Client: The target is the putative TonB box-like protein: MFYRHYKGNDYYVLGVVKQGVNPEKAKGYLSATHTETGHVQPVFLYENGFHANIDDSLILYIDTQGNYWLRPEEMFFEYVEVDGQSVRRFTPFNPRTMGGN

The starting nanobody, numbered sequentially along its chain, is: QVQLQESGGGLVQAGGSLRLSCAASEHISSDYRLGWFRQAPGKEREFVAAINLRYRSTYYADSVKGRFTISRDNAKRTQYLQMSSLKPEDTAVYYCAAIKLLEDKNGYYFEYYWGQGTQVTVSS

Here is the predicted structure of the unmutated complex.
């Protein structure tokens, strides 16, 4: 699902990352950067989801430059104050309705 | 420009405890994550712990989880790393960091403000 950050950048959410890694079940991995630590870590691709060595529920998403990110789920869906207004940190959008034909 | 000063490093026996301190030269905005990193000889600098001041959330590397605790005293502009159950493999130079997550048209990037480091040596 596509999301627009309140500062204007667009992202695509791949899913929620689950705790616990069994390397025998992984079909591959990607490297993602944790927004709170700056640490680059593997996210393992399972048949039906994403797993990593994590303590928190994290959102896995990709920017327009092809970089993968991990952000705490609560933080991803929170509202932030911008110029006295409460707005979503990330707002879902449909790219067909946002133009770009 | 923010300057960070570590203190509290030293020599300690395995199983012991040590508390590192990091004082900031000026107020640090809640937009920063505050952290500790470490570097052992011949190894790359690795993440140890971080705290997000706005959310008061803490994050730890697996190797220190349950043994180390990061905390902050905003009035003193000082962050702490309480280290317990120390092991010889914890021997490293420990660096305090202020970490700002920035976003521009190209996505996210990090700005780091580093301390000079303090040596921690754990003997068996």
């Amino acid at each position: 699902m596509f999301y627009r950050h309140y500062k204007g950048n667009d992202y695509y959410v791949l899913g929620v990352v689950k705790q616990g890694v069994n390397p025998e079940k992984a079909k591959g991995y990607l490297s993602a950067t944790h927004t709170e630590t700056g640490h680059v870590q593997p996210v393992f691709l399972y048949e039906n989801g994403f797993h990593a060595n994590i303590d928190d529920s994290l959102i896995l998403y990709i920017d327009t430059q092809g970089n993968y990110w991990l952000r705490p789920e609560e933080m991803f869906f929170e509202y932030v104050e911008v110029d006295g207004q409460s707005v979503r940190r990330f707002t879902p959008f449909n790219p067909r309705t946002m133009g770009g034909n | 420009q923010v300057q960070l000063q570590e203190s509290g490093g030293g020599l300690v026996q395995a199983g012991g405890s040590l508390r590192l301190s990091c004082a900031a030269s000026e107020h640090i905005s809640s937009d920063y994550r505050l952290g500790w990193f470490r570097q052992a000889p011949g190894k790359e600098r690795e993440f140890v712990a971080a705290i997000n001041l706005r959310y008061r959330s803490t994050y730890y590397a697996d190797s220190v989880k349950g043994r180390f605790t990061i905390s902050r005293d905003n009035a003193k502009r000082t962050q702490y790393l309480q280290m317990s159950s120390l092991k010889p493999e914890d021997t490293a130079v420990y660096y305090c960091a202020a970490i700002k997550l920035l976003e521009d048209k190209n996505g996210y990037y990090f700005e780091y403000y580093w301390g000079q480091g303090t040596q921690v040596t754990v003997s068996s």

Consultant: Every structure and outcome here is a prediction, and none rests on measured binding.

Client: What does F110Y do? The nanobody's Phe110, in CDR3, rests against target Thr33, Thr35, Gly38 and Trp69.

Consultant: The variant is predicted to bind worse, so the starting design remains the current lead. No reliable pose emerges, though the added hydroxyl may be hard to accommodate there.

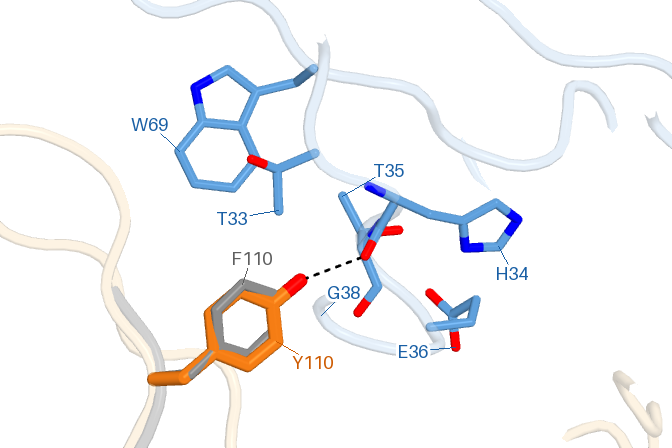
F110Y, with the old side chain gray, the new one orange, and target residues including Thr33, Thr35 and Trp69 blue. These views use one predicted model apiece and draw its polar contacts as dashes; the description keeps to bonds found in a majority of the models.

Client: And R33E/Y59W/Y108N?

Consultant: Arg33 in CDR1 forms a salt bridge with target Glu36 and hydrogen-bonds to the Thr35 backbone. Tyr59 in CDR2 lies against target His34, Glu36, Thr37 and Pro72. Tyr108 in CDR3 meets target Tyr11, Tyr61 and Trp69 and hydrogen-bonds to Arg71. The calculation strongly disfavors this variant and cannot place it reliably. Repulsion from target Glu36 is plausible, but the mutations' effects cannot be separated.

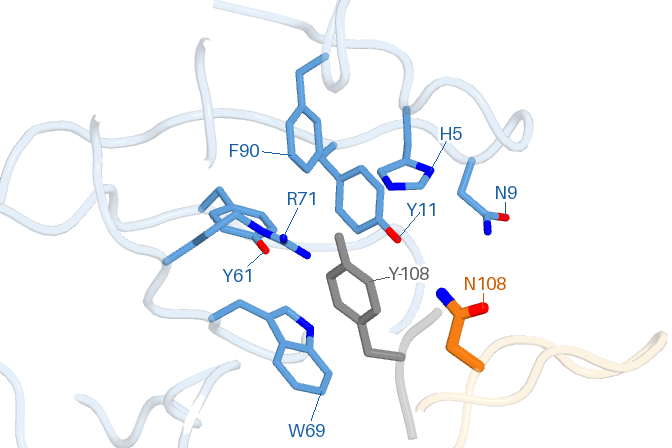
Y108N, overlaid on the earlier design's pose, near target Tyr11, Tyr61, Trp69 and Arg71.

Client: What about Y108H alone, replacing the tyrosine among those target aromatics?

Consultant: It is predicted to bind far more tightly and becomes the current lead. His108 keeps the packing and the bond to target Arg71, and adds hydrogen bonds to Tyr11 and Tyr61. Nanobody Glu103 also exchanges a hydrogen bond to target Asn9 for salt bridges with Arg71 and Arg89. A smaller ring with polar nitrogens probably suits this aromatic yet polar pocket.

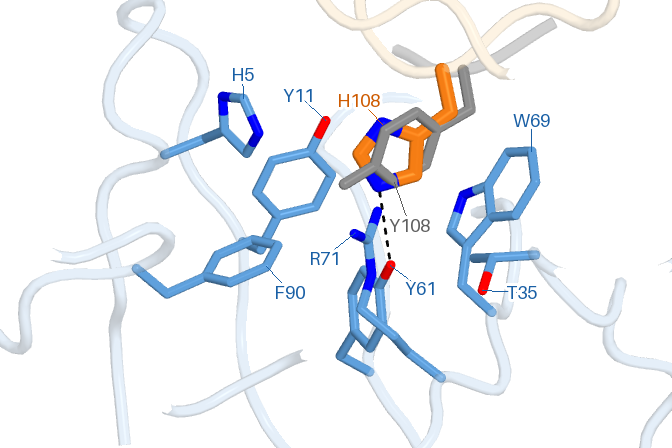
Y108H among target Tyr11, Tyr61, Trp69 and Arg71.

Client: How does H108V fare, replacing that hydrogen-bonded ring?

Consultant: The modelled interface deteriorates sharply, so His108 stays. Valine still touches target Tyr11 and Trp69 but makes none of histidine's hydrogen bonds, suggesting that nonpolar contact alone is insufficient.

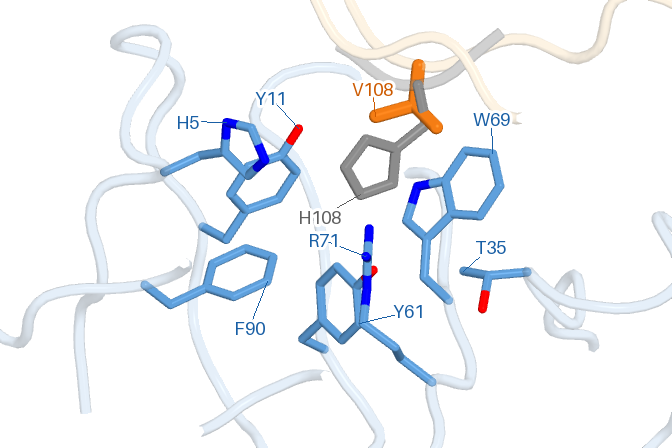
H108V among target Tyr11, Tyr61, Trp69 and Arg71.

Client: And K105E? Lys105 in CDR3 only grazes target Lys7 and Asn9.

Consultant: Predicted binding is about the same, and the current lead stands. Glutamate brushes those residues and Gly8, so the position seems too peripheral for its charge to matter.

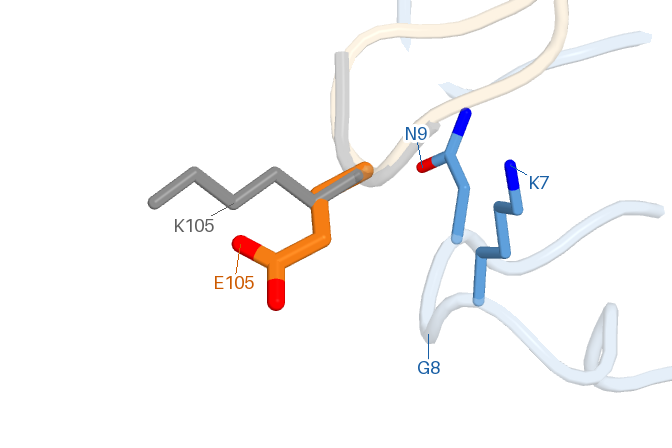
K105E beside target Lys7, Gly8 and Asn9.

Client: What happens with R54Y/Y55N/E103W?

Consultant: In CDR2, Arg54 has no lasting contact, while Tyr55 leans on target Met75 and hydrogen-bonds to Glu78. Glu103 in CDR3 bonds to target His5 and pairs with Arg71 and Arg89. This variant is predicted to bind far worse and is dropped. It has no dependable pose; replacing the acid beside those arginines with bulky tryptophan is one possible cause.

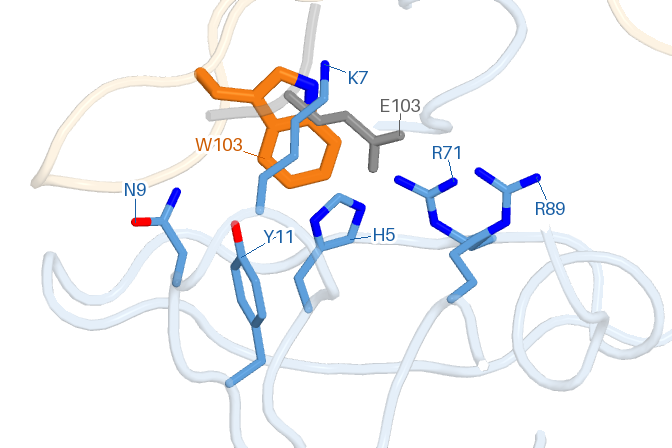
E103W near target His5, Arg71 and Arg89.

Client: And K105E/F110I/Y112F?

Consultant: Lys105 skims target Lys7 and Asn9, Phe110 covers target Thr33, Thr35, Gly38 and Trp69, and Tyr112, also in CDR3, just reaches target Thr37 and Gly38. The combination is predicted to stabilize the complex and becomes the current lead. Glu105 remains peripheral, Ile110 keeps the Gly38 and Trp69 contacts, and Phe112 settles against Gly38. Nanobody Ala50 and Ile99 now meet target Thr37, and Arg33 regains its bond to the target's Thr35 backbone. Smaller nonpolar side chains may allow closer seating, though no single mutation can take the credit.

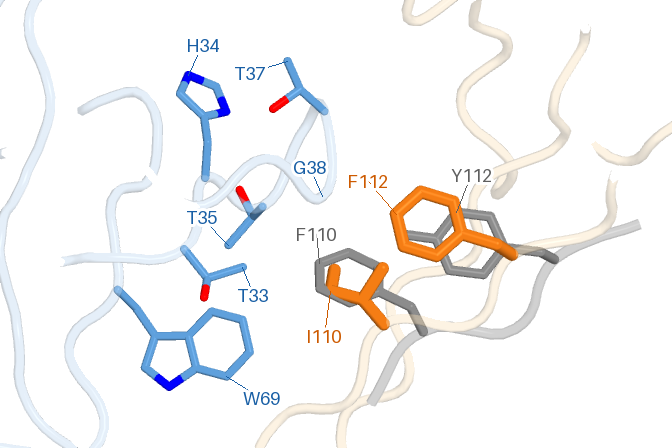
F110I/Y112F around target Thr35, Thr37, Gly38 and Trp69.

Client: What of Y59L/I99V/F112Y?

Consultant: Tyr59 lies along target His34, Glu36 and Thr37, while CDR3's Ile99 and Phe112 touch target Thr37 and Gly38, respectively. Much weaker binding is predicted, so none is kept. Val99 and Tyr112 preserve their contacts, and Tyr112 adds a bond to the Gly38 backbone, but Leu59 hardly reaches the target. Losing the broad ring at 59 may be the main cost.

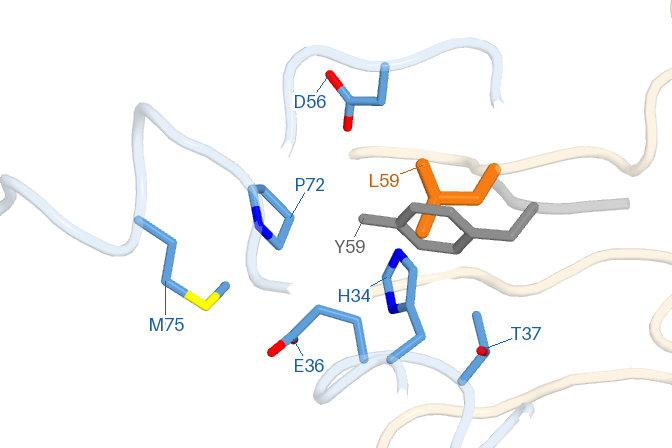
Y59L near target His34, Glu36, Thr37 and Asp56.

Client: And Y59R alone, on that same His34 to Thr37 stretch of the target?

Consultant: The calculation disfavors it, and Tyr59 stays. Arginine retains those contacts and gains a salt bridge with target Asp56. However, nanobody Ala50 loses target Thr37, and nanobody Asp62 approaches the like-charged target Asp55, which may outweigh the gain.

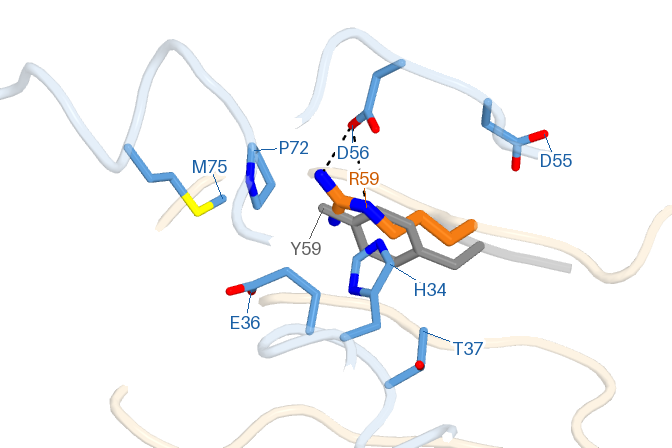
Y59R near target His34, Glu36, Asp55 and Asp56.

Client: How about E103H/D104E/N106Y, all in CDR3?

Consultant: Glu103 bonds to target His5 and Lys7 and pairs with Arg71 and Arg89, whereas Asp104 grazes target Lys7 and Asn9, and Asn106 only Asn9. The variant is predicted to destabilize the complex greatly and is set aside. His103 rests on target His5, Lys7 and Asn9, Glu104's backbone bonds to Asn9, and Tyr106 reaches target Thr64 and Gln65. These contacts probably cannot replace the lost salt bridges.

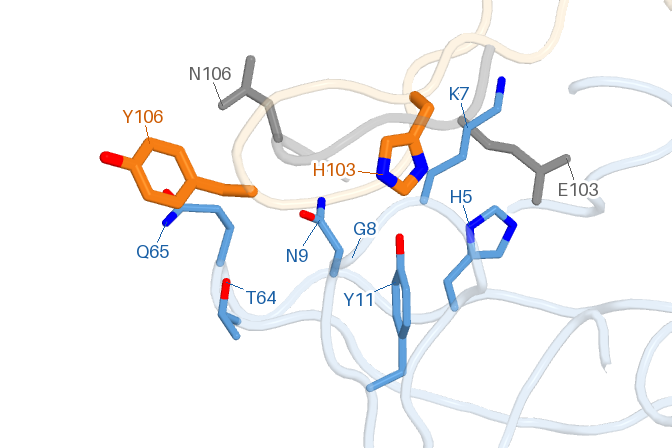
E103H/N106Y with target His5, Lys7, Asn9, Thr64 and Gln65.

Client: And L101P/E105S/G107N, in the same loop?

Consultant: Leu101 sits against target Thr35, Glu105 brushes target Lys7 and Asn9, and Gly107 skims target Asn9 and Tyr11. The modelled interface deteriorates badly, leaving the current lead in place. Pro101 nearly loses Thr35, although Ser105's backbone bonds to Asn9 and Asn107 meets target Asp63 and Gln65. Adding proline and removing glycine both restrict the backbone and could distort the loop.

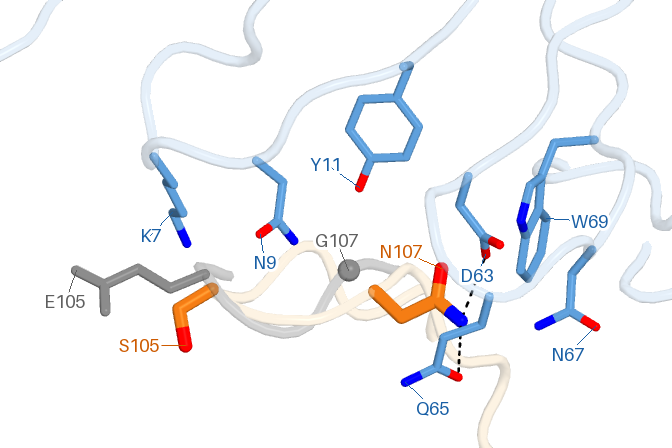
E105S/G107N near target Asn9, Asp63 and Gln65.

Client: What does N52L do? Asn52 in CDR2 hydrogen-bonds to target Glu36.

Consultant: It is predicted to bind more weakly and is not kept. Leucine touches Glu36 without bonding, and nanobody Arg33 loses its bond to target Thr35. The carboxylate probably needs a hydrogen-bond donor here.

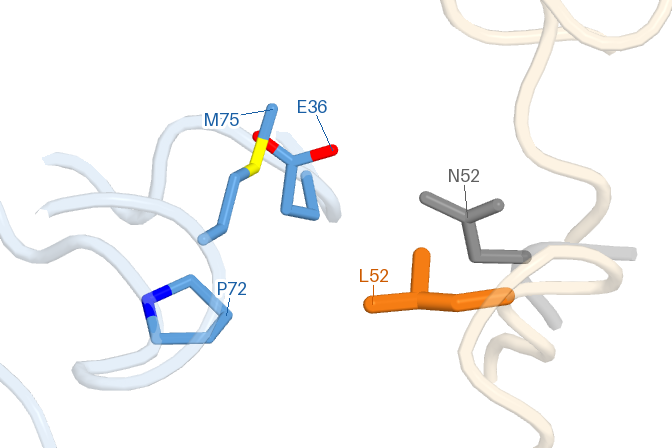
N52L beside target Glu36, Pro72 and Met75.

Client: And Y55N/S57G/I110Y?

Consultant: Tyr55 touches target Met75 and bonds to Glu78 and Arg89, its CDR2 neighbour Ser57 grazes Met75, and Ile110 meets target Gly38 and Trp69. This set is heavily disfavored by the calculation, so the current lead holds. Asn55 scarcely reaches Met75, and Gly57 has no lasting contact. Tyr110 bonds to the target backbone at His34 and Thr35, but nanobody Ile99 and Phe112 lose their packing. Crowding at 110 would fit the F110Y result, though the CDR2 changes may contribute.

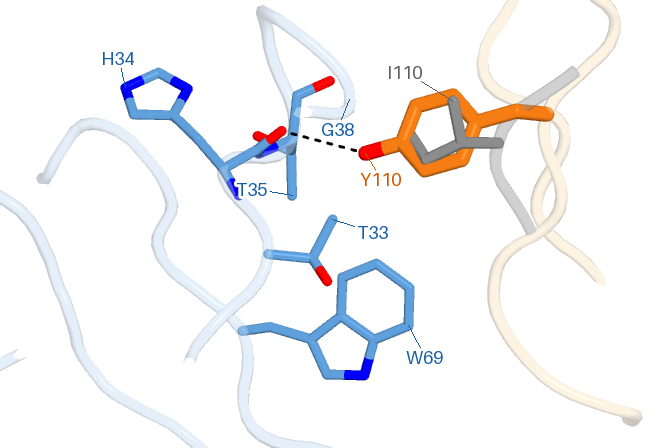
I110Y among target His34, Thr35, Gly38 and Trp69.

Client: What about E105V, where the glutamate lightly touches target Lys7 and Asn9?

Consultant: The prediction is essentially unchanged, and Glu105 stays. Valine bonds to Asn9 through its backbone, again suggesting that the side chain matters little.

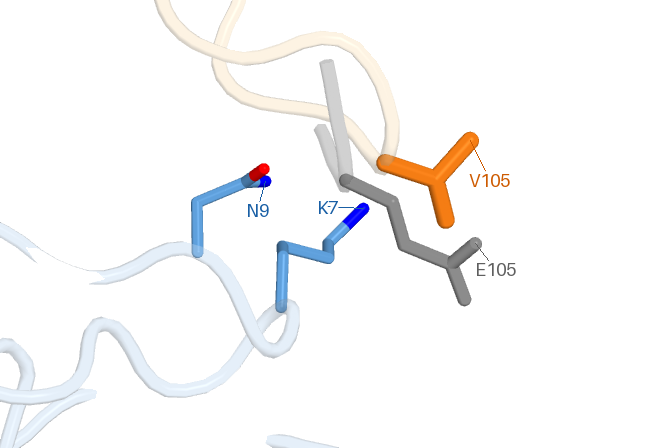
E105V beside target Lys7 and Asn9.

Client: And R33D? Arg33 pairs with target Glu36 and bonds to the Thr35 backbone.

Consultant: Far worse binding is predicted, so arginine remains. There is no trustworthy pose, but aspartate would replace attraction to Glu36 with repulsion, as glutamate may in the variant containing R33E.

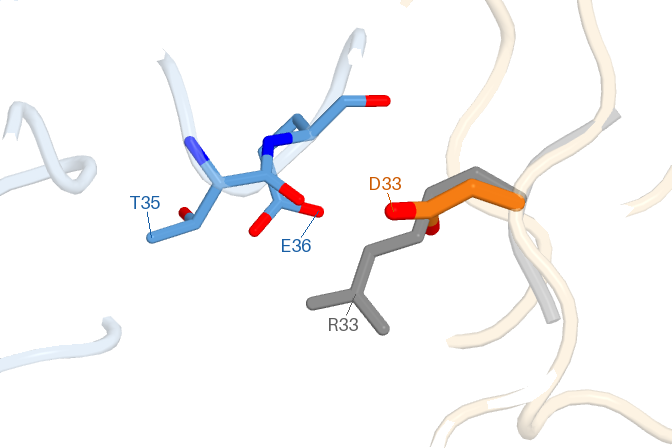
R33D, overlaid on the earlier design's pose, beside target Thr35 and Glu36.

Client: How does N52D fare, replacing the amide bonded to target Glu36?

Consultant: It is predicted to destabilize the complex severely, and Asn52 stays. Aspartate puts a negative charge beside Glu36, and nanobody Arg33 loses its bond to target Thr35. Repulsion on top of a missing donor probably explains why it fares worse than leucine.

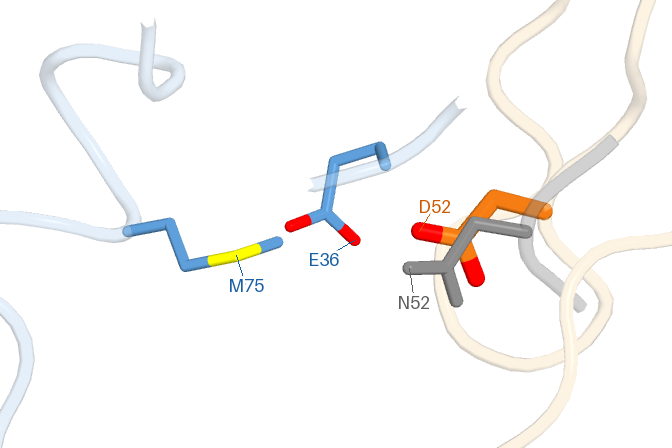
N52D beside target Glu36 and Met75.

Client: And Y55F? Tyr55 lies against target Met75 and Glu78 and hydrogen-bonds to Glu78 and Arg89.

Consultant: The calculation shows no clear preference, so the current lead stands. Phenylalanine loses those bonds but rests on target Pro72, Glu74 and Met75, while nanobody Arg54 pairs with target Glu78, albeit near the like-charged Arg89. The hydroxyl seems dispensable, perhaps because these contacts compensate.

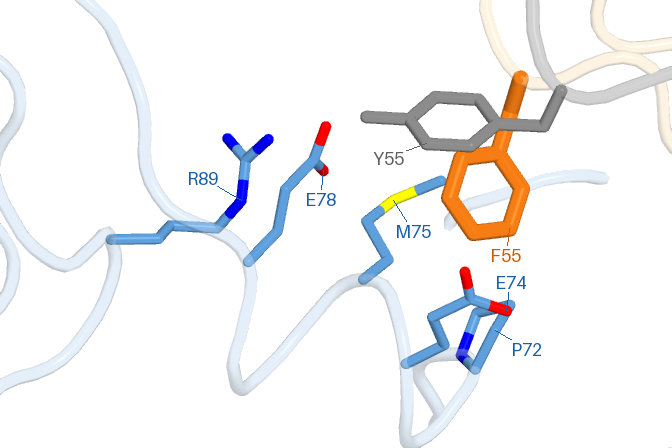
Y55F among target Pro72, Glu74, Met75, Glu78 and Arg89.

Client: Which design is best overall?

Consultant: The one carrying K105E/Y108H/F110I/Y112F, predicted to bind far better than the start, with a confidently modelled interface: QVQLQESGGGLVQAGGSLRLSCAASEHISSDYRLGWFRQAPGKEREFVAAINLRYRSTYYADSVKGRFTISRDNAKRTQYLQMSSLKPEDTAVYYCAAIKLLEDENGHYIEFYWGQGTQVTVSS

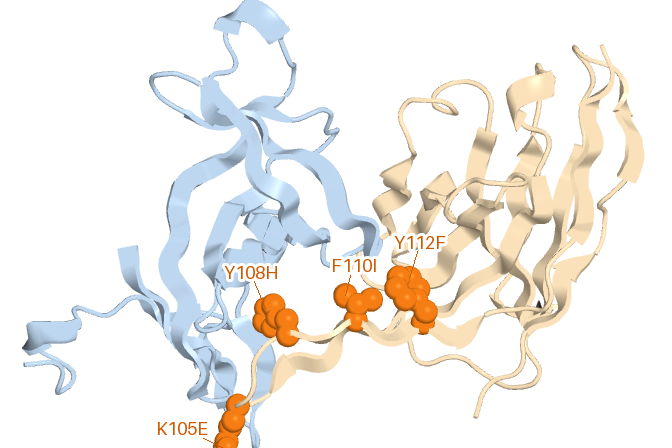
The final complex, with the target pale blue, the nanobody pale orange and side chains that differ from the start as orange spheres.

Client: So what does this target want from a binder?

Consultant: The predictions favor histidine at nanobody position 108, hydrogen-bonded to target Tyr11, Tyr61 and Arg71. Around target Glu36, they favor positive Arg33, a neutral donor at 52 and tyrosine at 59. An aromatic ring at 55 serves with or without its hydroxyl, and 105 tolerates varied side chains. With less certainty, because the evidence comes from combined mutations, they favor an acid at 103 facing target Arg71 and Arg89, and nonpolar Ile110 and Phe112 against target Gly38.

They disfavor acids at 33 or 52, leucine at 52, arginine at 59, valine at 108 and tyrosine at 110. Extra contacts elsewhere do not appear to repay the loss of the central hydrogen bonds and salt bridges.